# A nanobody against acyl carrier protein

## The serine and its surroundings

At the start of one helix of acyl carrier protein sits a serine, the residue that carries the phosphopantetheine arm in this family. It lay within our site on the protein from Synechococcus sp., where hydrophobic side chains were flanked by acidic ones.

The target: MSQEILEKVRSIVAEQLSVDAAEVKPESNFQNDLGADSLDTVELVMALEEAFDIEIPDEAAEGIATVGDAVSYIQEKKG

The starting nanobody: EVQLVESGGGLVQPGGSLRLSCAASDYIDSFDFVGWYRQAPGKGREFVAAIDRDGKLRYADSVKGRFTISRDNSKNTVYLQMNSLRAEDTAVYYCAALSTAGGYKLYWGQGTQVTVSS

A model of the two together, with the target as the first chain:
């Protein structure tokens, strides 16, 4: 897992969900652990797309439940 | 298939008002939320306003106090009342709806142009 990508994702998640970055861990579930509602989830996906200049289609977004899932997807798409 | 159709866009002077409508082909209260995004030339889409299944309202800071979102379930329609319009509100406005009942699916309308210009 790229530490650089992880740290950038942690920062974005903390800001978008108004949580302490220290609580944002690879195993953290956006909805169950970090309190994201459905709008937060859409906004988070869009924020990640913009930050990393990638596309996250709906079927990929469906599989992104944890911080680690997001990092893995971004790492795969950035190469 | 879910369809979202926007209407009500147009050309308006600064300080003016417009009301956008988003008519849905499925029950509007069956979505996790329905809302509005906008995209100005050369920029990404940005959140404007949303109403969730429970009727909870969310607004971007840039539109609070000027825009009002509402829903009419009997007409399967969500409205965006835009008052005190400014040049920076110029954009294509998209209706969006999220359904998670059968997985993650984000539906978009075709967009309606709003232009605020003297």
């Amino acid at each position: 897992m790229s530490q650089e990508i992880l740290e950038k994702v942690r920062s974005i998640v903390a800001e978008q969900l108004s949580v302490d970055a220290a609580e944002v861990k690879p195993e953290s579930n956006f909805q169950n652990d970090l309190g994201a509602d459905s709008l937060d989830t859409v906004e988070l996906v869009m924020a990640l797309e913009e930050a990393f200049d990638i596309e996250i289609p709906d079927e990929a977004a469906e599989g992104i439940a944890t911080v680690g899932d997001a990092v893995s997807y971004i790492q795969e798409k950035k190469g | 298939e879910v369809q979202l159709v926007e209407s009500g866009g147009g050309l308006v002077q600064p300080g003016g008002s417009l009301r956008l409508s988003c008519a849905a082909s499925d029950y509007i209260d069956s979505f996790d939320f329905v809302g509005w995004y906008r995209q100005a030339p050369g920029k990404g889409r940005e959140f404007v306003a949303a109403i969730d299944r429970d009727g909870k309202l969310r607004y971007a800071d840039s539109v609070k106090g000027r825009f009002t979102i509402s829903r009419d379930n009997s007409k399967n329609t969500v409205y965006l009342q835009m008052n005190s319009l400014r040049a920076e509100d110029t954009a294509v406005y998209y209706c969006a709806a999220l359904s998670t009942a059968g997985g993650y699916k984000l539906y978009w309308g075709q967009g309606t142009q709003v232009t605020v210009s003297s």

All structures and binding effects here came from computational prediction, not from laboratory tests. Numbering runs sequentially along each chain, without an antibody scheme.

At the outset, the binder's F33 covered that serine, target S38, together with L39 and V42. From the framework, binder F47 lay against target L39 and E43, while binder Y37 hydrogen-bonded to E43 and touched M46. Each candidate edited the nanobody and faced the best design so far, which we will call the incumbent.

We began with L98→F + K105→H, both in CDR3. L98 rested on target S38 and V42, and K105 formed a salt bridge with target D58. Against the starting design, this pair likely won on predicted binding. F98 kept the leucine's partners, while H105 only grazed D58. Binder D32 gained a hydrogen bond to S38, and binder Y104 shifted from target V42 to V45. The ring may have filled the space better, though neither edit was tested alone. Both went forward in the new incumbent.

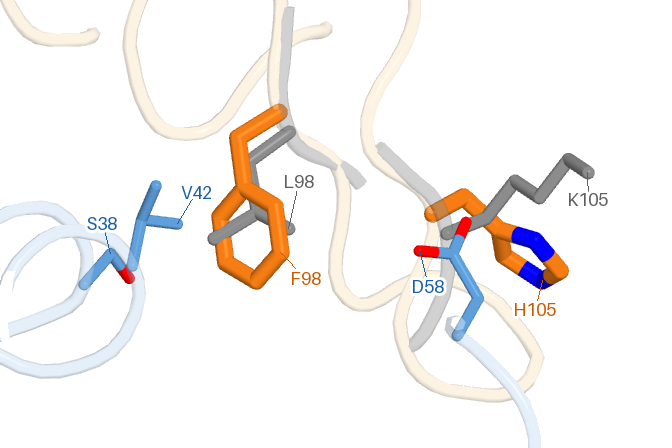
L98→F + K105→H with target S38, V42 and D58, showing old side chains in gray, new ones in orange and target residues in blue. Throughout, dashed lines are the polar contacts of just the one model drawn; the discussion ignores those that don't recur across predictions.

Next came D32→R + R58→W. In CDR1, D32 hydrogen-bonded to target S38; in CDR2, R58 formed salt bridges with target D37 and D40 and touched L39. The pair seemed to hurt predicted binding badly. No reliable complex emerged, so crowding by either new side chain was only a guess.

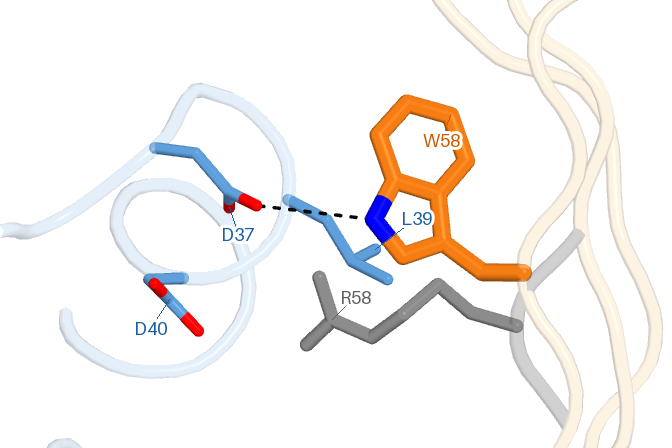
R58→W with target D37, L39 and D40.

## CDR3 beside target A61 and E62

Then we looked at Y104→K. This tyrosine spread across target V45, D58, A61 and E62. The predicted call was reduced binding. Lysine retained only E62, with a backbone hydrogen bond. A positive charge might look attractive among acids, but it apparently could not replace the ring's broad coverage.

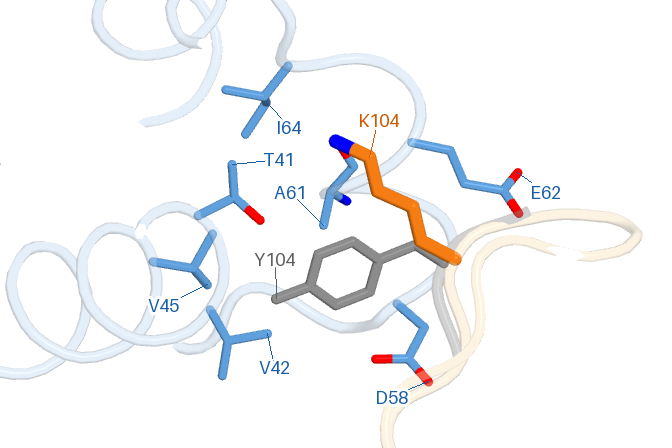
Y104→K with target residues including V45, D58, A61 and E62.

F98→V + Y104→F shrank the residue over target S38 and V42 and removed the tyrosine's hydroxyl. Against the incumbent, this candidate was predicted to lose heavily. V98 reached only V42, and binder D32 lost its hydrogen bond. F104 traded target V45 for T41 and V42. Poorer coverage of the serine was one possible cause, the missing hydroxyl another.

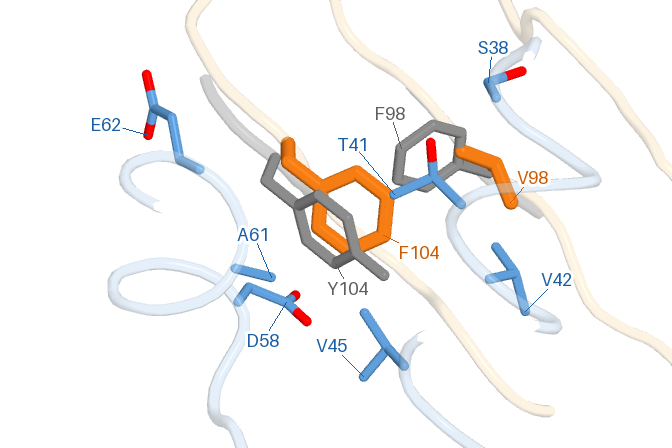
F98→V + Y104→F with target residues including S38, T41, V42 and V45.

Y104→H + L106→V paired a smaller ring with a shorter neighbor. L106 touched target V42 and made a backbone hydrogen bond to target D58. These edits appeared very damaging to modelled binding. V106 preserved both interactions, but H104 lost target V45. Either smaller side chain could have loosened the fit.

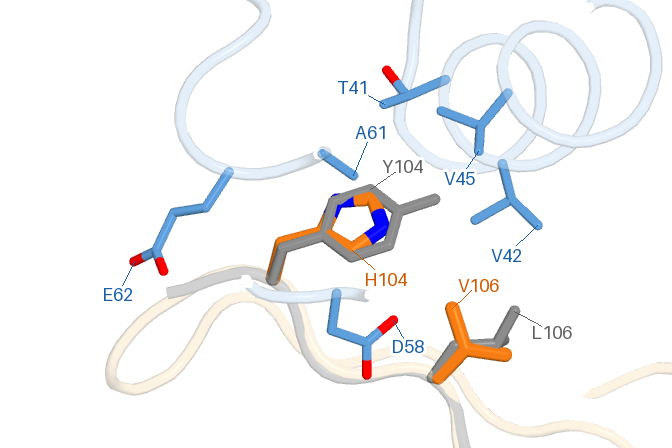
Y104→H + L106→V with target residues including V42, V45 and D58.

## Facing target S38

D32→G removed the side chain beside target S38, its hydrogen-bond partner. The prediction came back as weaker binding. Glycine scarcely reached the serine, although binder Y104 picked up target T41. Lost contact, or a more flexible CDR1, could have accounted for the decline.

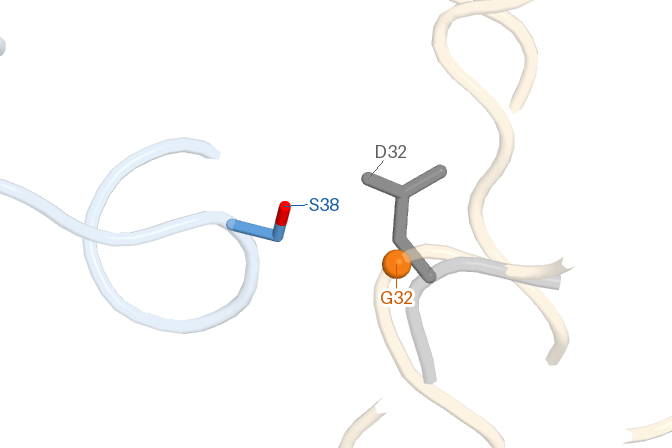
D32→G with target S38.

F98→Q put a polar amide in place of the ring over target S38 and V42. It likely lost to the incumbent, by a wide predicted margin. Q98 kept only V42; binder Y104 gained target T41, but binder L106 lost its backbone bond to target D58. That suggested the ring both covered the target and supported CDR3.

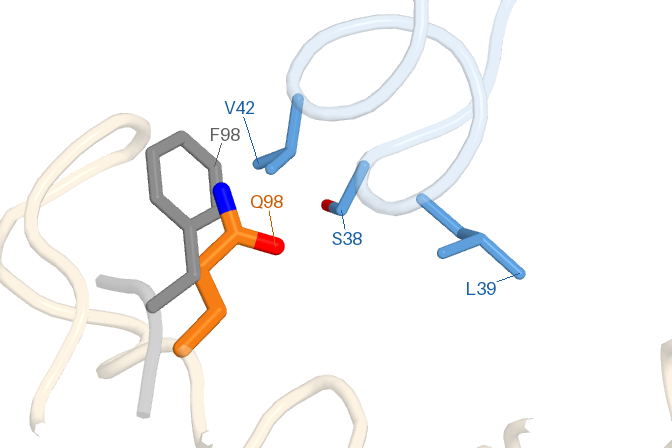
F98→Q with target S38, L39 and V42.

D32→R + H105→L replaced the aspartate beside target S38 and the histidine skimming target D58. Predicted binding seemed to suffer severely. The nanobody could not be placed with confidence. Arginine at 32 had now twice accompanied that result, which cast suspicion on it without isolating it.

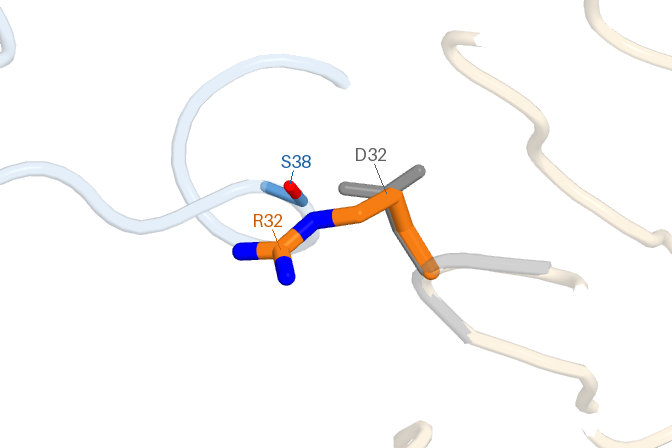
D32→R with target S38, the variant laid onto the earlier design's pose.

## The CDR3 tip and the neighboring loops

We turned to A101→E, at a CDR3 position with no consistent target contact. The predicted call was essentially unchanged binding, and the incumbent stayed. Glutamate also made no lasting contact, presumably leaving its charge too far from the target's acids to matter.

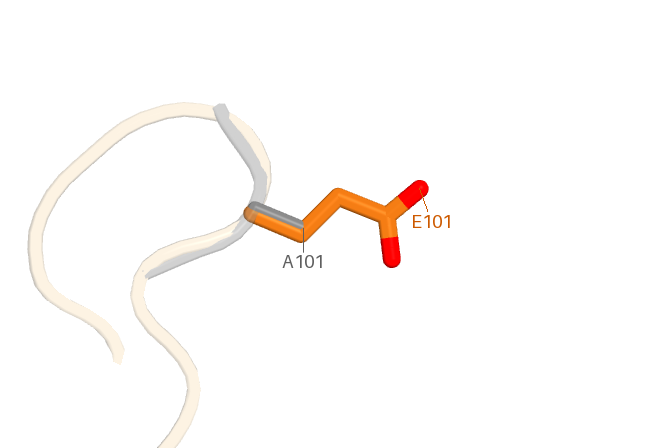
A101→E, with no target residue close enough to draw.

R58→K + G103→A edited the partner of target D37, L39 and D40, along with a CDR3 glycine that brushed target E62. Against the incumbent, the prediction was a large loss. K58 retained the arginine's interactions and A103 still brushed E62, but binder Y104 lost target V45. Glycine allows backbone shapes that alanine resists, so the loop may have shifted, though the lysine could not be cleared.

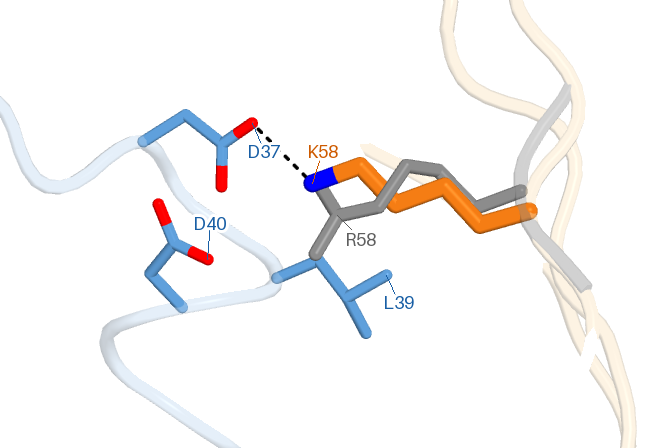
R58→K with target D37, L39 and D40.

D32→F exchanged the hydrogen-bond partner of target S38 for an aromatic ring. This seemed to hurt predicted binding greatly. No dependable pose was found. Taken with the arginine candidates, it suggested little tolerance for bulk here.

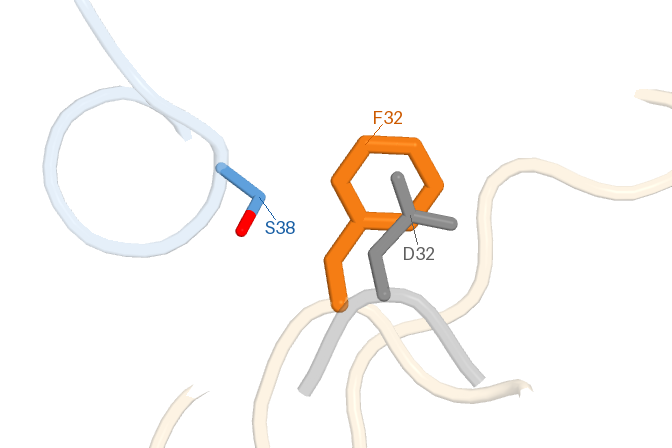
D32→F with target S38.

Next door we examined F33→S, in the CDR1 residue spanning target S38, L39 and V42. The forecast was sharply reduced binding. Again the complex was uncertain. A small polar side chain probably could not cover the hydrophobic leucine and valine as the ring had.

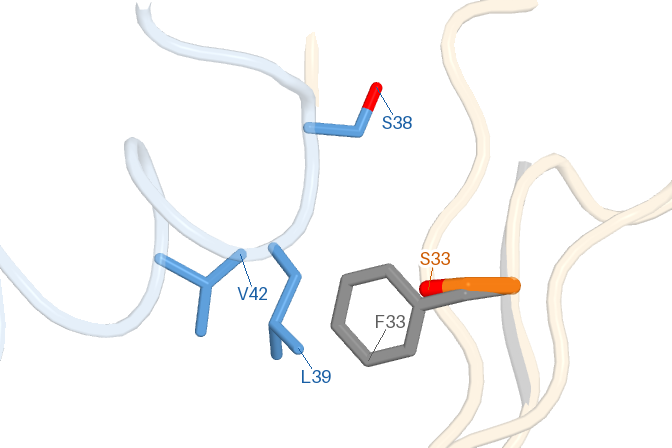
F33→S with target S38, L39 and V42, the variant laid onto the earlier design's pose.

G102→T added a branched side chain where CDR3 only skirted target E62. It likely tied on predicted binding and was not kept. Threonine remained just as peripheral, so this position apparently had room to spare.

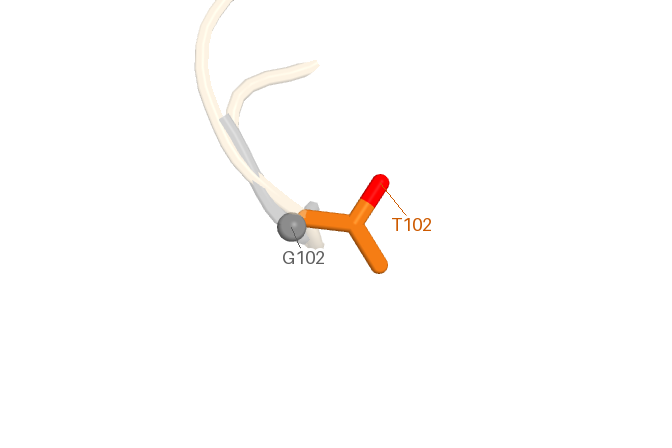
G102→T, with no target residue close enough to draw.

R58→N removed the charge paired with target D37 and D40, at a position also touching L39. It seemed neutral for modelled binding, and the incumbent kept its arginine. N58 held on to L39 but formed neither salt bridge. Perhaps those charge pairs, competing with water, had contributed little.

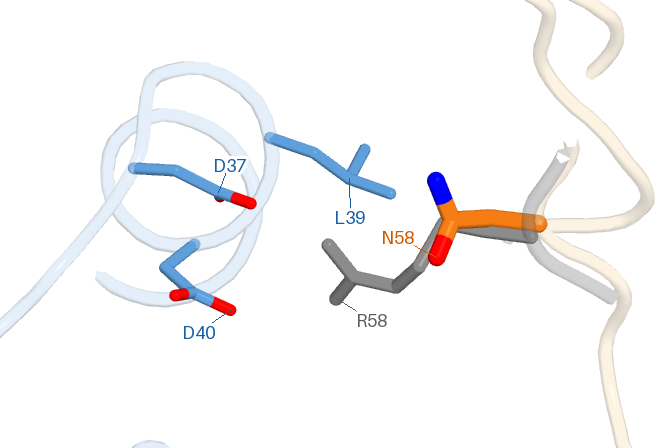
R58→N with target D37, L39 and D40.

## Along target V42 and toward D37

Consider F98→L + L106→I, which restored the original leucine over target S38 and V42 and reshaped the residue contacting target V42 and D58. The predicted call was much weaker binding. Both positions kept their partners, yet binder Y104 lost target V45. Small changes in shape may have displaced the loop, with either edit responsible.

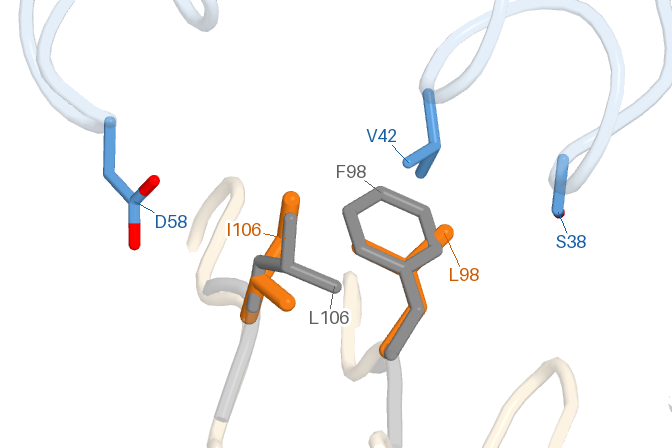
F98→L + L106→I with target S38, V42 and D58.

G103→D + Y104→H changed the glycine near target E62 and the tyrosine stretching from target V45 to E62. This candidate was predicted to fall far behind the incumbent. D103 remained marginal, and H104 held only E62. Lost ring coverage, repulsion between acids and a constrained backbone were all plausible causes.

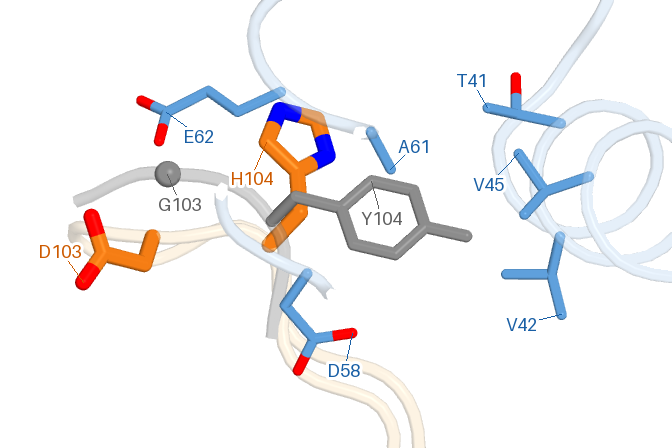
G103→D + Y104→H with target residues including V45, D58, A61 and E62.

F98→G + G103→Y removed the ring over target S38 and V42 and added one near target E62. It appeared to cost a great deal of predicted binding. Neither new residue engaged the target consistently, while binder A50 now met target L39. The nanobody seemed to have shifted, with the added ring offering no substitute.

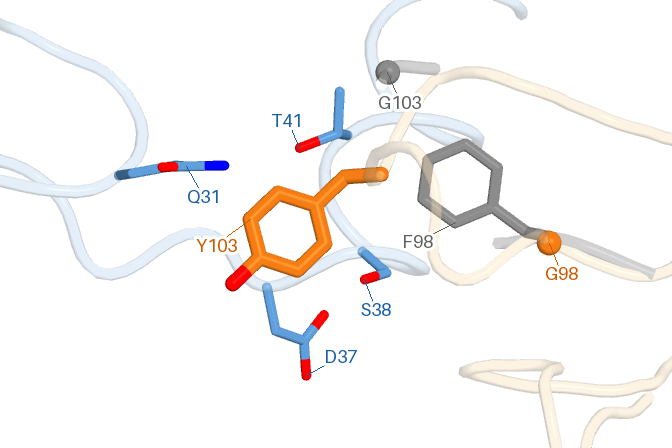
F98→G + G103→Y with target Q31, D37, S38 and T41, the old binder laid onto the new pose.

We also looked at D52→Y, in a CDR2 residue lacking any stable target contact. The predicted call was enhanced binding, and this became the incumbent. Y52 hydrogen-bonded to target D37 and lay against both D37 and L39, although binder D32 lost its hydrogen bond to S38. Tyrosine plausibly suited this mixed surface, offering a ring to the leucine and a hydroxyl to the acid while removing a negative charge.

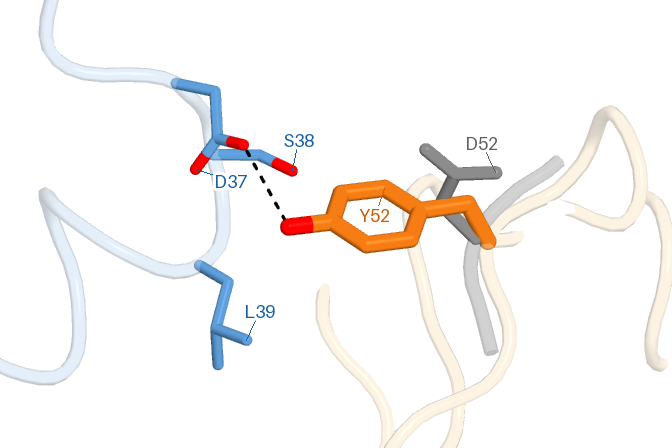
D52→Y with target D37, S38 and L39.

## The interface as a whole

The best design overall carried D52→Y + L98→F + K105→H: EVQLVESGGGLVQPGGSLRLSCAASDYIDSFDFVGWYRQAPGKGREFVAAIYRDGKLRYADSVKGRFTISRDNSKNTVYLQMNSLRAEDTAVYYCAAFSTAGGYHLYWGQGTQVTVSS

Its predicted binding was far better than the start's, with a confidently modelled interface. That model also showed binder K56 forming a salt bridge with target D37, binder Y104 reaching target T41, and framework W108 resting on target M46.

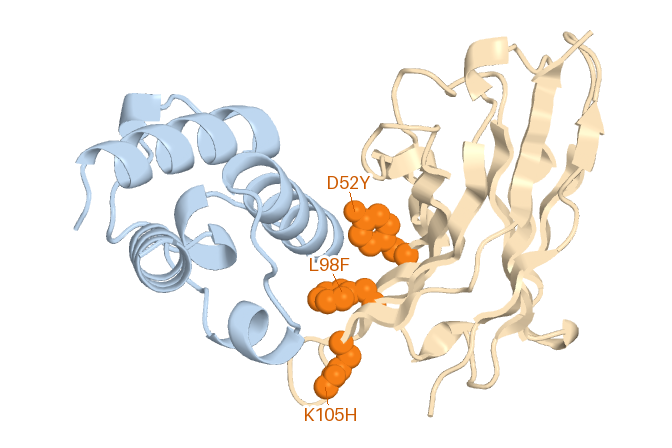
The final complex, with the target in pale blue, the binder in pale orange and side chains that differ from the start as orange spheres.

So what did this target want? The predictions favored aromatic coverage: binder F33 and F98 over target S38 and V42, Y52 beside target D37 and L39, and Y104 across target V45, A61 and E62. They favored keeping the small aspartate at binder 32 and, less certainly because they were edited only in pairs, G103 and L106. Framework Y37 and F47 contributed contacts but went untested.

Salt bridges appeared negotiable, since binder 58 tolerated asparagine and 105 lost its charge pair in an improved design. Binder positions 101 and 102 accepted the edits tried. What the predictions discouraged was bulk at 32, small or polar replacements at 33 and 98, and giving up the tyrosine at 104 for a positive charge.